User: How does a small protein grip an exposed strand edge, with its backbone hydrogen-bonding groups, beside a helix that mixes greasy and charged side chains? That is the problem posed by this glutaredoxin domain-containing protein from Candidatus Methylacidithermus pantelleriae.

Target: MLGFPMLESMARVVLYVRTGCPWCAEVEKILDRYGLSYDRVDILRNPQGGRRLAKMIGKAKTPALEWDDEVLAAFSEAELKSFLELRGIV

Starting minibinder: QTITITETRVDGNYIFTYNSPSGATLYSEAAGADEAARRRRARRIRRRLIRFARRLGRVRIIR

Predicted starting complex, target first:
Amino acid sequence: MLGFPMLESMARVVLYVRTGCPWCAEVEKILDRYGLSYDRVDILRNPQGGRRLAKMIGKAKTPALEWDDEVLAAFSEAELKSFLELRGIV
Amino acid sequence: QTITITETRVDGNYIFTYNSPSGATLYSEAAGADEAARRRRARRIRRRLIRFARRLGRVRIIR
């Protein structure tokens, strides 16, 4: 059977950032080093992104990482690493 | 350090929130049209969230 299990198991990943945020820039470097593919949303340029974050987690804090139906925000590097490890990335 | 996981039910969906003492938040929602599917998804989210939180500290679940 030739299906597309990788496509069905591939996560939707969105990184919410804000222009001028040093931690956001560092997180982008970390994700790039892991080879993670993601959509980048700058909430200063896309206010709808900020509203979506506020709806989900009660605040428009960046960086925030949306992975399918889960959103991690206001995280440390250790929390980011643990989050990625549980998803098989690191 | 103690990490709190909150689980609530809103309009038939289960909402999970991890809140760390440092302010980090992880949000998850088990949603869908089929109640059985929502319950199956809620069980998966709960297990994954507990594993995530236990890597970072002691865990308390609030319902």

Expert: The binder pairs its third strand with target Val71 and Ala73, while its helix lies against target Glu79 through Leu86. All structures and binding effects here are computed, not measured, and may be mistaken.

User: Each variant mutates the running best binder. What do T2I and Y27T do?

Expert: Predicted binding is weaker. Position 2 lies away from the interface. Thr27 keeps the backbone hydrogen bond to target Val71 but loses the tyrosine's packing against Met56 and Ile57, a likely cost.

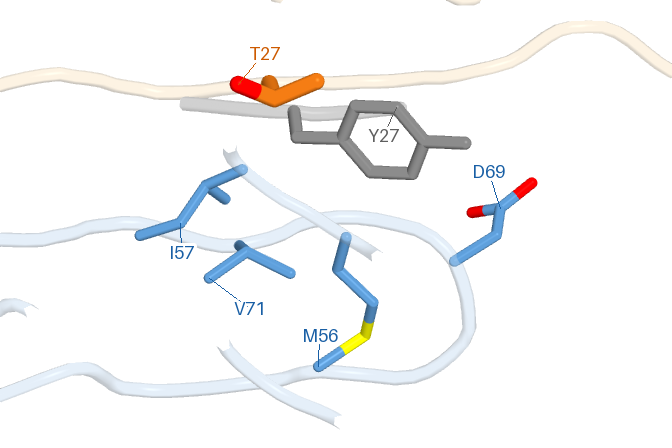
Y27T near target Met56, Ile57 and Val71, with old side chains gray, new ones orange and target residues blue. The close-ups each come from a single predicted structure, whose polar contacts are dashed; the description keeps to bonds found in a majority of the models.

User: And those two with E29R and L56F?

Expert: This variant scores above the start and becomes the running best. Arg29 forms a backbone hydrogen bond with target Asp69, which the glutamate only grazed and may have repelled. Phe56 extends the leucine's contact with target Glu79 to Ala78 and Ser82. Together they apparently outweigh the first pair, though their shares are unknown.

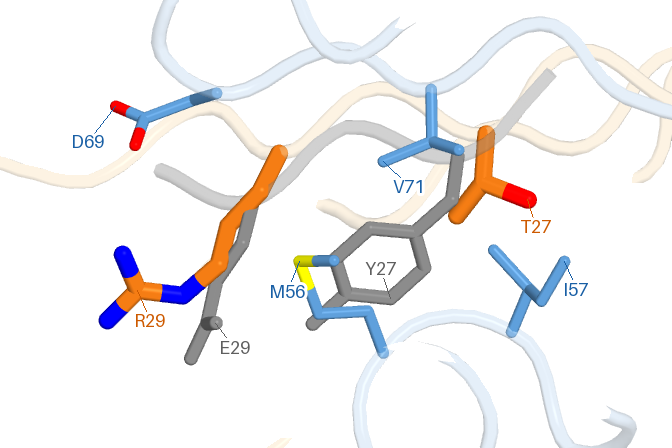
Y27T and E29R near target Met56, Ile57, Asp69 and Val71.

User: What about G12N, L26I, T27I and F56A?

Expert: Computed binding goes down sharply. Ile27 reaches target Ile57, but Ile26 loses Val71, and Ala56 gives up all the ring's contacts. Loop position 12 makes none either way. Lost packing is a plausible cause.

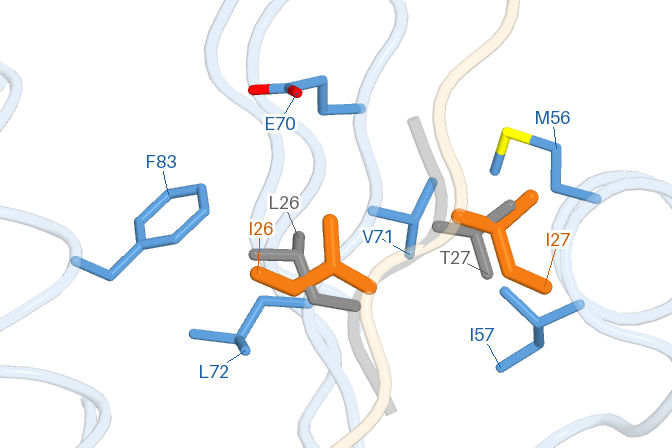
T27I and L26I near target Ile57, Val71, Leu72 and Phe83.

User: G23R, A24G, L26F and R55H?

Expert: They score far below the running best, with no reliable placement on the target. Previously, Gly23 hydrogen-bonded to target Lys61, Ala24 skimmed the surface, Leu26 nestled against Val71, Leu72 and Phe83, and Arg55 paired with Glu85. No single mutation can be blamed.

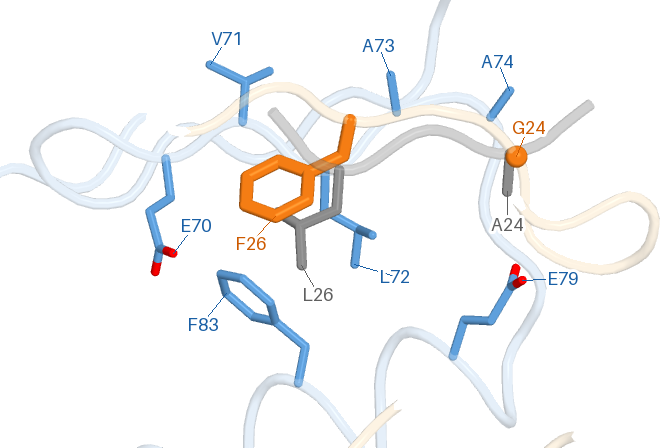
L26F and A24G, overlaid on the earlier pose, near target Leu72, Ala73 and Phe83.

User: How do N19E and D34S fare?

Expert: Predicted affinity increases, and both are carried forward. Neither the strand position nor the loop position holds a steady target contact before or after, so the contacts leave this gain unexplained.

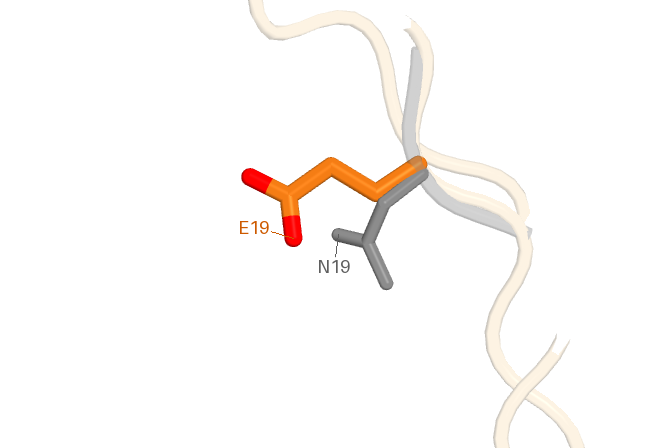
N19E, with no target residue close enough to draw.

User: What happens with A24L?

Expert: It is predicted to destabilize the complex greatly. Leucine presses against target Leu72, Phe75 and Glu79, where alanine only brushed the surface. Target Glu79 trades its hydrogen bond from binder Tyr18 for one from Ser22, suggesting that the bulk crowds this corner.

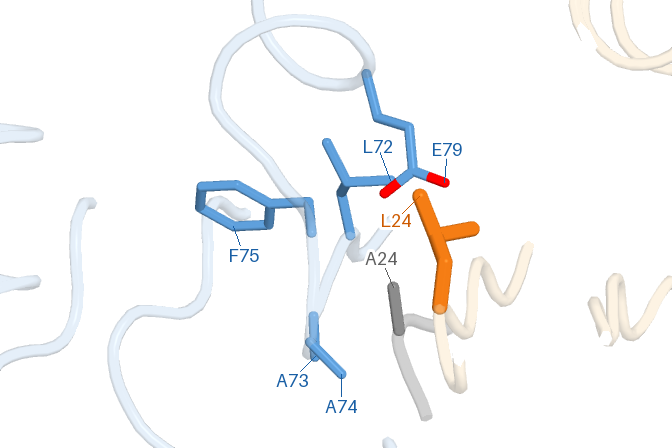
A24L near target Leu72, Phe75 and Glu79.

User: And R48H, on the helix?

Expert: Computed binding goes down. Arginine forms a salt bridge with target Glu70, despite the like charge of Arg87 nearby. Histidine hydrogen-bonds to both, but being mostly neutral, it probably cannot replace the charge pair.

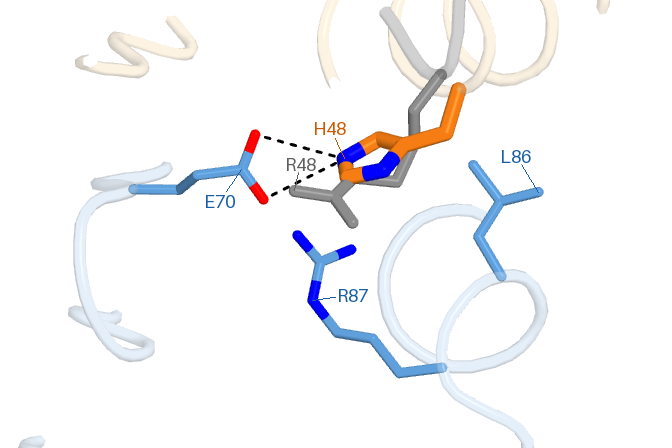
R48H near target Glu70, Leu86 and Arg87.

User: What does T25Y do?

Expert: The variant scores below the running best. Tyrosine keeps the backbone bond to target Ala73 and rests against Ile57 and Lys59, but loses threonine's hydrogen bond to Lys61. The added packing seems insufficient compensation.

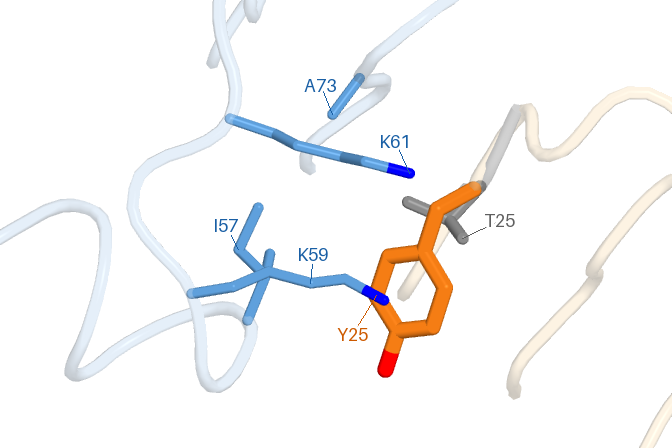
T25Y near target Ile57, Lys59, Lys61 and Ala73.

User: And T25E?

Expert: Predicted binding is much weaker, despite a new salt bridge to target Lys59. The Ala73 pairing survives and the Lys61 bond again disappears, suggesting that a short hydroxyl side chain fits here better than longer ones.

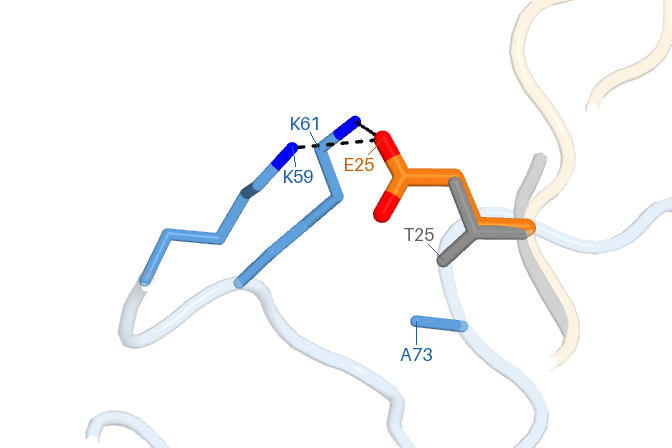
T25E near target Lys59, Lys61 and Ala73.

User: What about A24G alone?

Expert: It is predicted to stabilize the complex, giving a new running best. Like alanine, glycine only grazes target Ala73, Ala74, Phe75 and Glu79. No new contact explains the gain, but considering the leucine result, less bulk may let the strand settle more easily.

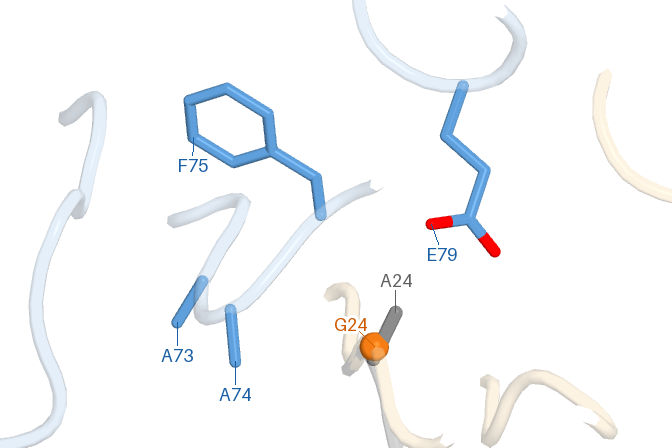
A24G near target Ala73, Ala74, Phe75 and Glu79.

User: F16L?

Expert: Predicted affinity is essentially unchanged, and Phe16 stays. Neither side chain on this second strand engages the target. Elsewhere, binder Tyr18 gains packing against target Glu79, while Leu26 slips off Val71.

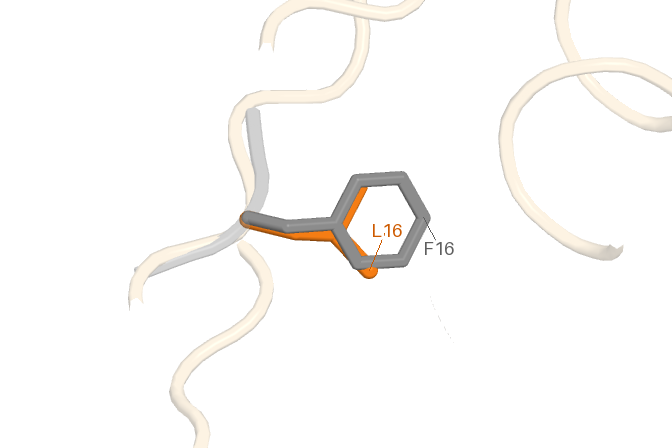
F16L, with no target residue within drawing range.

User: How about Y18F, R41H, R48Y and F56N?

Expert: The variant scores far below the running best, and its docking becomes uncertain. It removes the hydroxyl that bonds to target Glu79, the charges paired with Asp69 and Glu70, and the ring covering Ala78 and Ser82. Any of these losses could contribute.

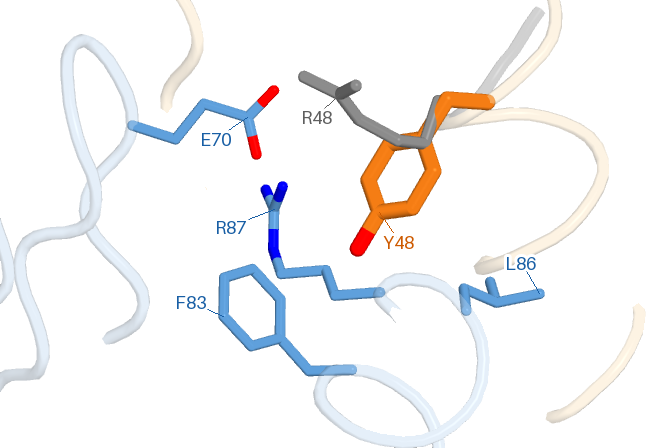
R48Y near target Glu70, Phe83, Leu86 and Arg87.

User: L26V, T27I, F56L and R60I?

Expert: Predicted affinity decreases steeply. Ile27 and Leu56 keep their predecessors' partners, and position 60 stays clear of the target. The shorter Val26 retains target Leu72 but loses Val71 and Phe83, making it the likeliest culprit, although binder Thr25 also loses its bond to Lys61.

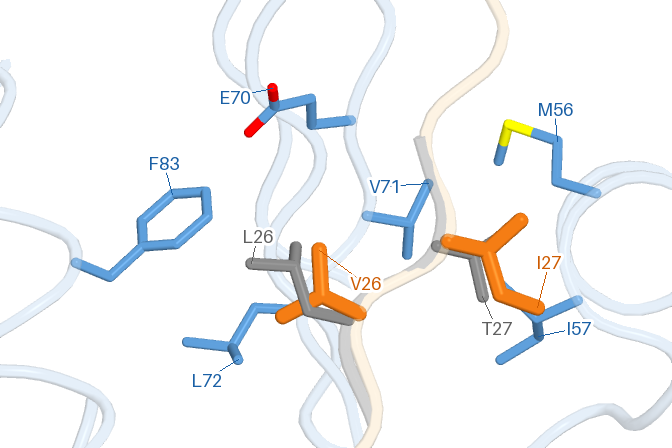
T27I and L26V near target Ile57, Val71, Leu72 and Phe83.

User: And L26V with F52R?

Expert: Computed binding drops heavily, and the model finds no dependable arrangement. Phe52 had lain against target Glu79, Ser82, Phe83 and Leu86. Placing a charge on that partly greasy surface while shortening Leu26 probably undermines the hydrophobic center.

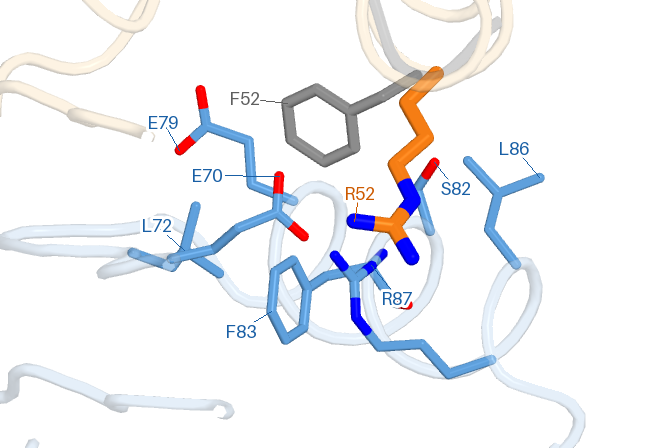
F52R, overlaid on the earlier pose, near target Ser82, Phe83 and Leu86.

User: What does R29M do?

Expert: Predicted binding is far weaker, although the backbone bond to target Asp69 remains. Binder Thr25 loses target Lys61, and Thr27 loses Ile57. Arginine's charge may suit the acidic neighborhood, but no salt bridge from it supports that inference.

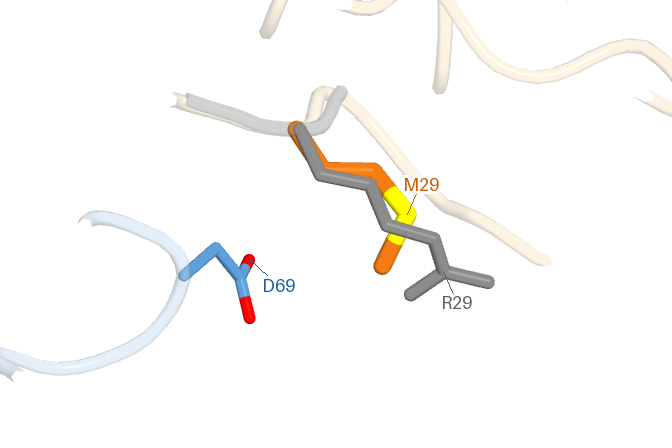
R29M beside target Asp69.

User: T27R, R29Y, R48K and R55K?

Expert: Together they are predicted to destabilize the complex. Arg27 and Tyr29 add hydrogen bonds to the backbone of target Met56, and the lysines preserve the salt bridges to Glu70 and Glu85. Binder Thr25 loses its bond to target Lys61, but the contacts do not clearly account for the decline.

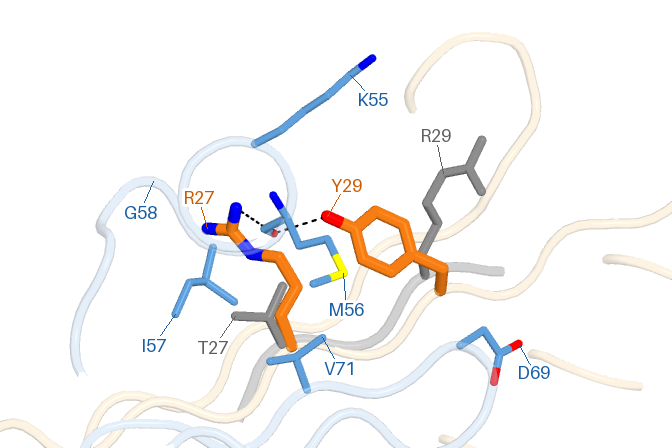
T27R and R29Y near target Met56, Ile57, Asp69 and Val71.

User: What about L26M?

Expert: Predicted affinity decreases greatly. Methionine reaches target Leu72 and Phe83 but misses Val71, and its neighbors Thr25 and Thr27 let go of target Lys61 and Ile57. Leucine's branched shape seems to matter beyond its greasiness.

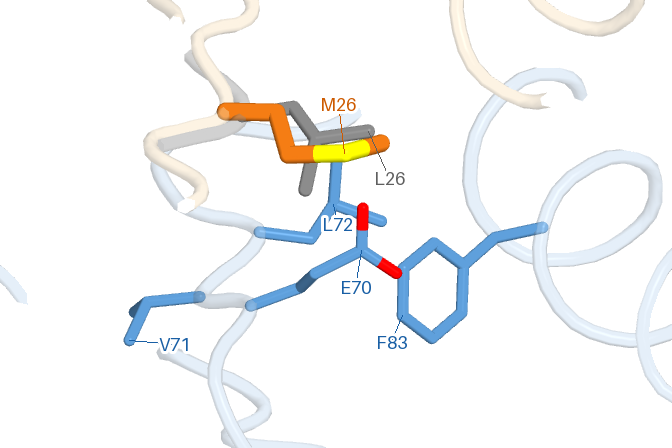
L26M near target Val71, Leu72 and Phe83.

User: Y18N and L49F?

Expert: This pair scores far below the running best, without a trustworthy binding mode. Asparagine may be too short to reach target Glu79 as tyrosine does. Leu49 has no steady target contact, so enlarging it might instead disturb the binder's own fold.

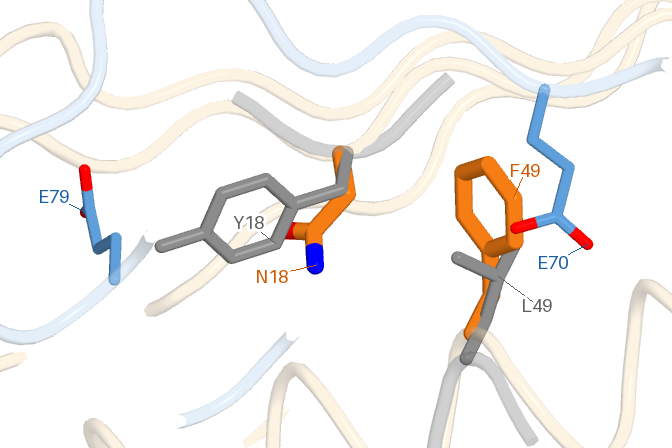
Y18N and L49F near target Glu70 and Glu79.

User: And S28Y?

Expert: Computed binding goes down drastically, leaving the binder's position unresolved. Serine sits snugly against target Glu70 and hydrogen-bonds to it. There is probably no room for a ring.

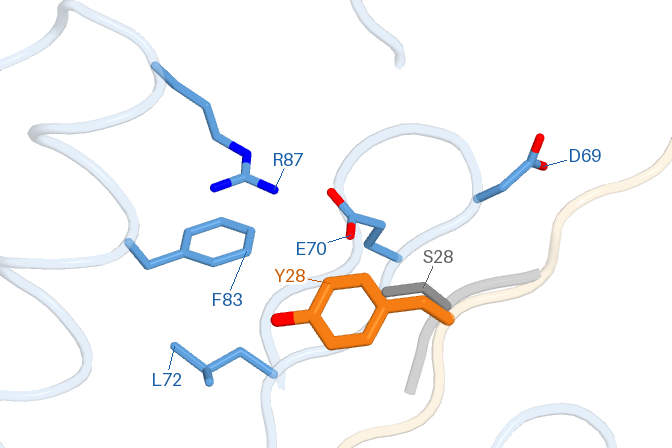
S28Y, overlaid on the earlier pose, near target Glu70, Leu72 and Phe83.

User: Which design comes out best overall?

Expert: The one carrying T2I, N19E, A24G, Y27T, E29R, D34S and L56F. It scores far above the start, with a confidently predicted interface.

Final sequence: QIITITETRVDGNYIFTYESPSGGTLTSRAAGASEAARRRRARRIRRRLIRFARRFGRVRIIR

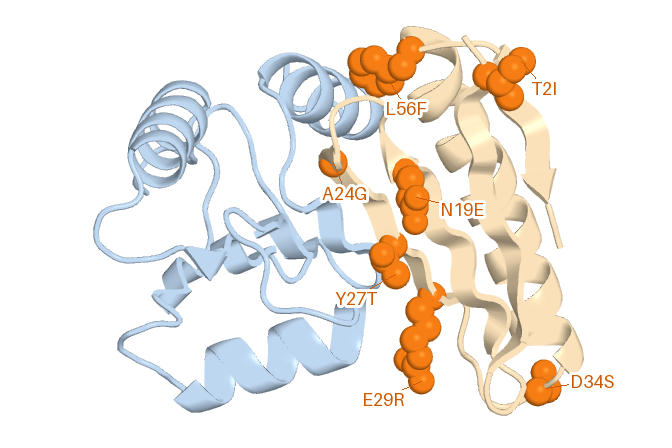
The final complex, with the target pale blue, the binder pale orange and side chains that differ from the start as orange spheres.

User: So what does this target want from a binder?

Expert: The predictions favor a strand whose positions 25, 27 and 29 pair with the backbone of target Ala73, Val71 and Asp69. Along it, they favor glycine at 24, threonine at 25 for target Lys61, leucine at 26 for Val71, Leu72 and Phe83, a small serine at 28 for Glu70, and arginine at 29.

On the binder's helix, Phe52 and Phe56 cover the target's helix, while Arg41, Arg48 and Arg55 meet target Asp69, Glu70 and Glu85. Binder Tyr18 and Ser20 hydrogen-bond to target Glu79. Apart from Arg48, the support for these residues comes from contacts or combined mutations, so it is less certain.

The predictions argue against bulk at 24 or 28, longer side chains at 25, reshaping Leu26 and removing the positive charge at 29 or 48. Extra contacts are no guarantee of stronger predicted binding when they displace existing ones.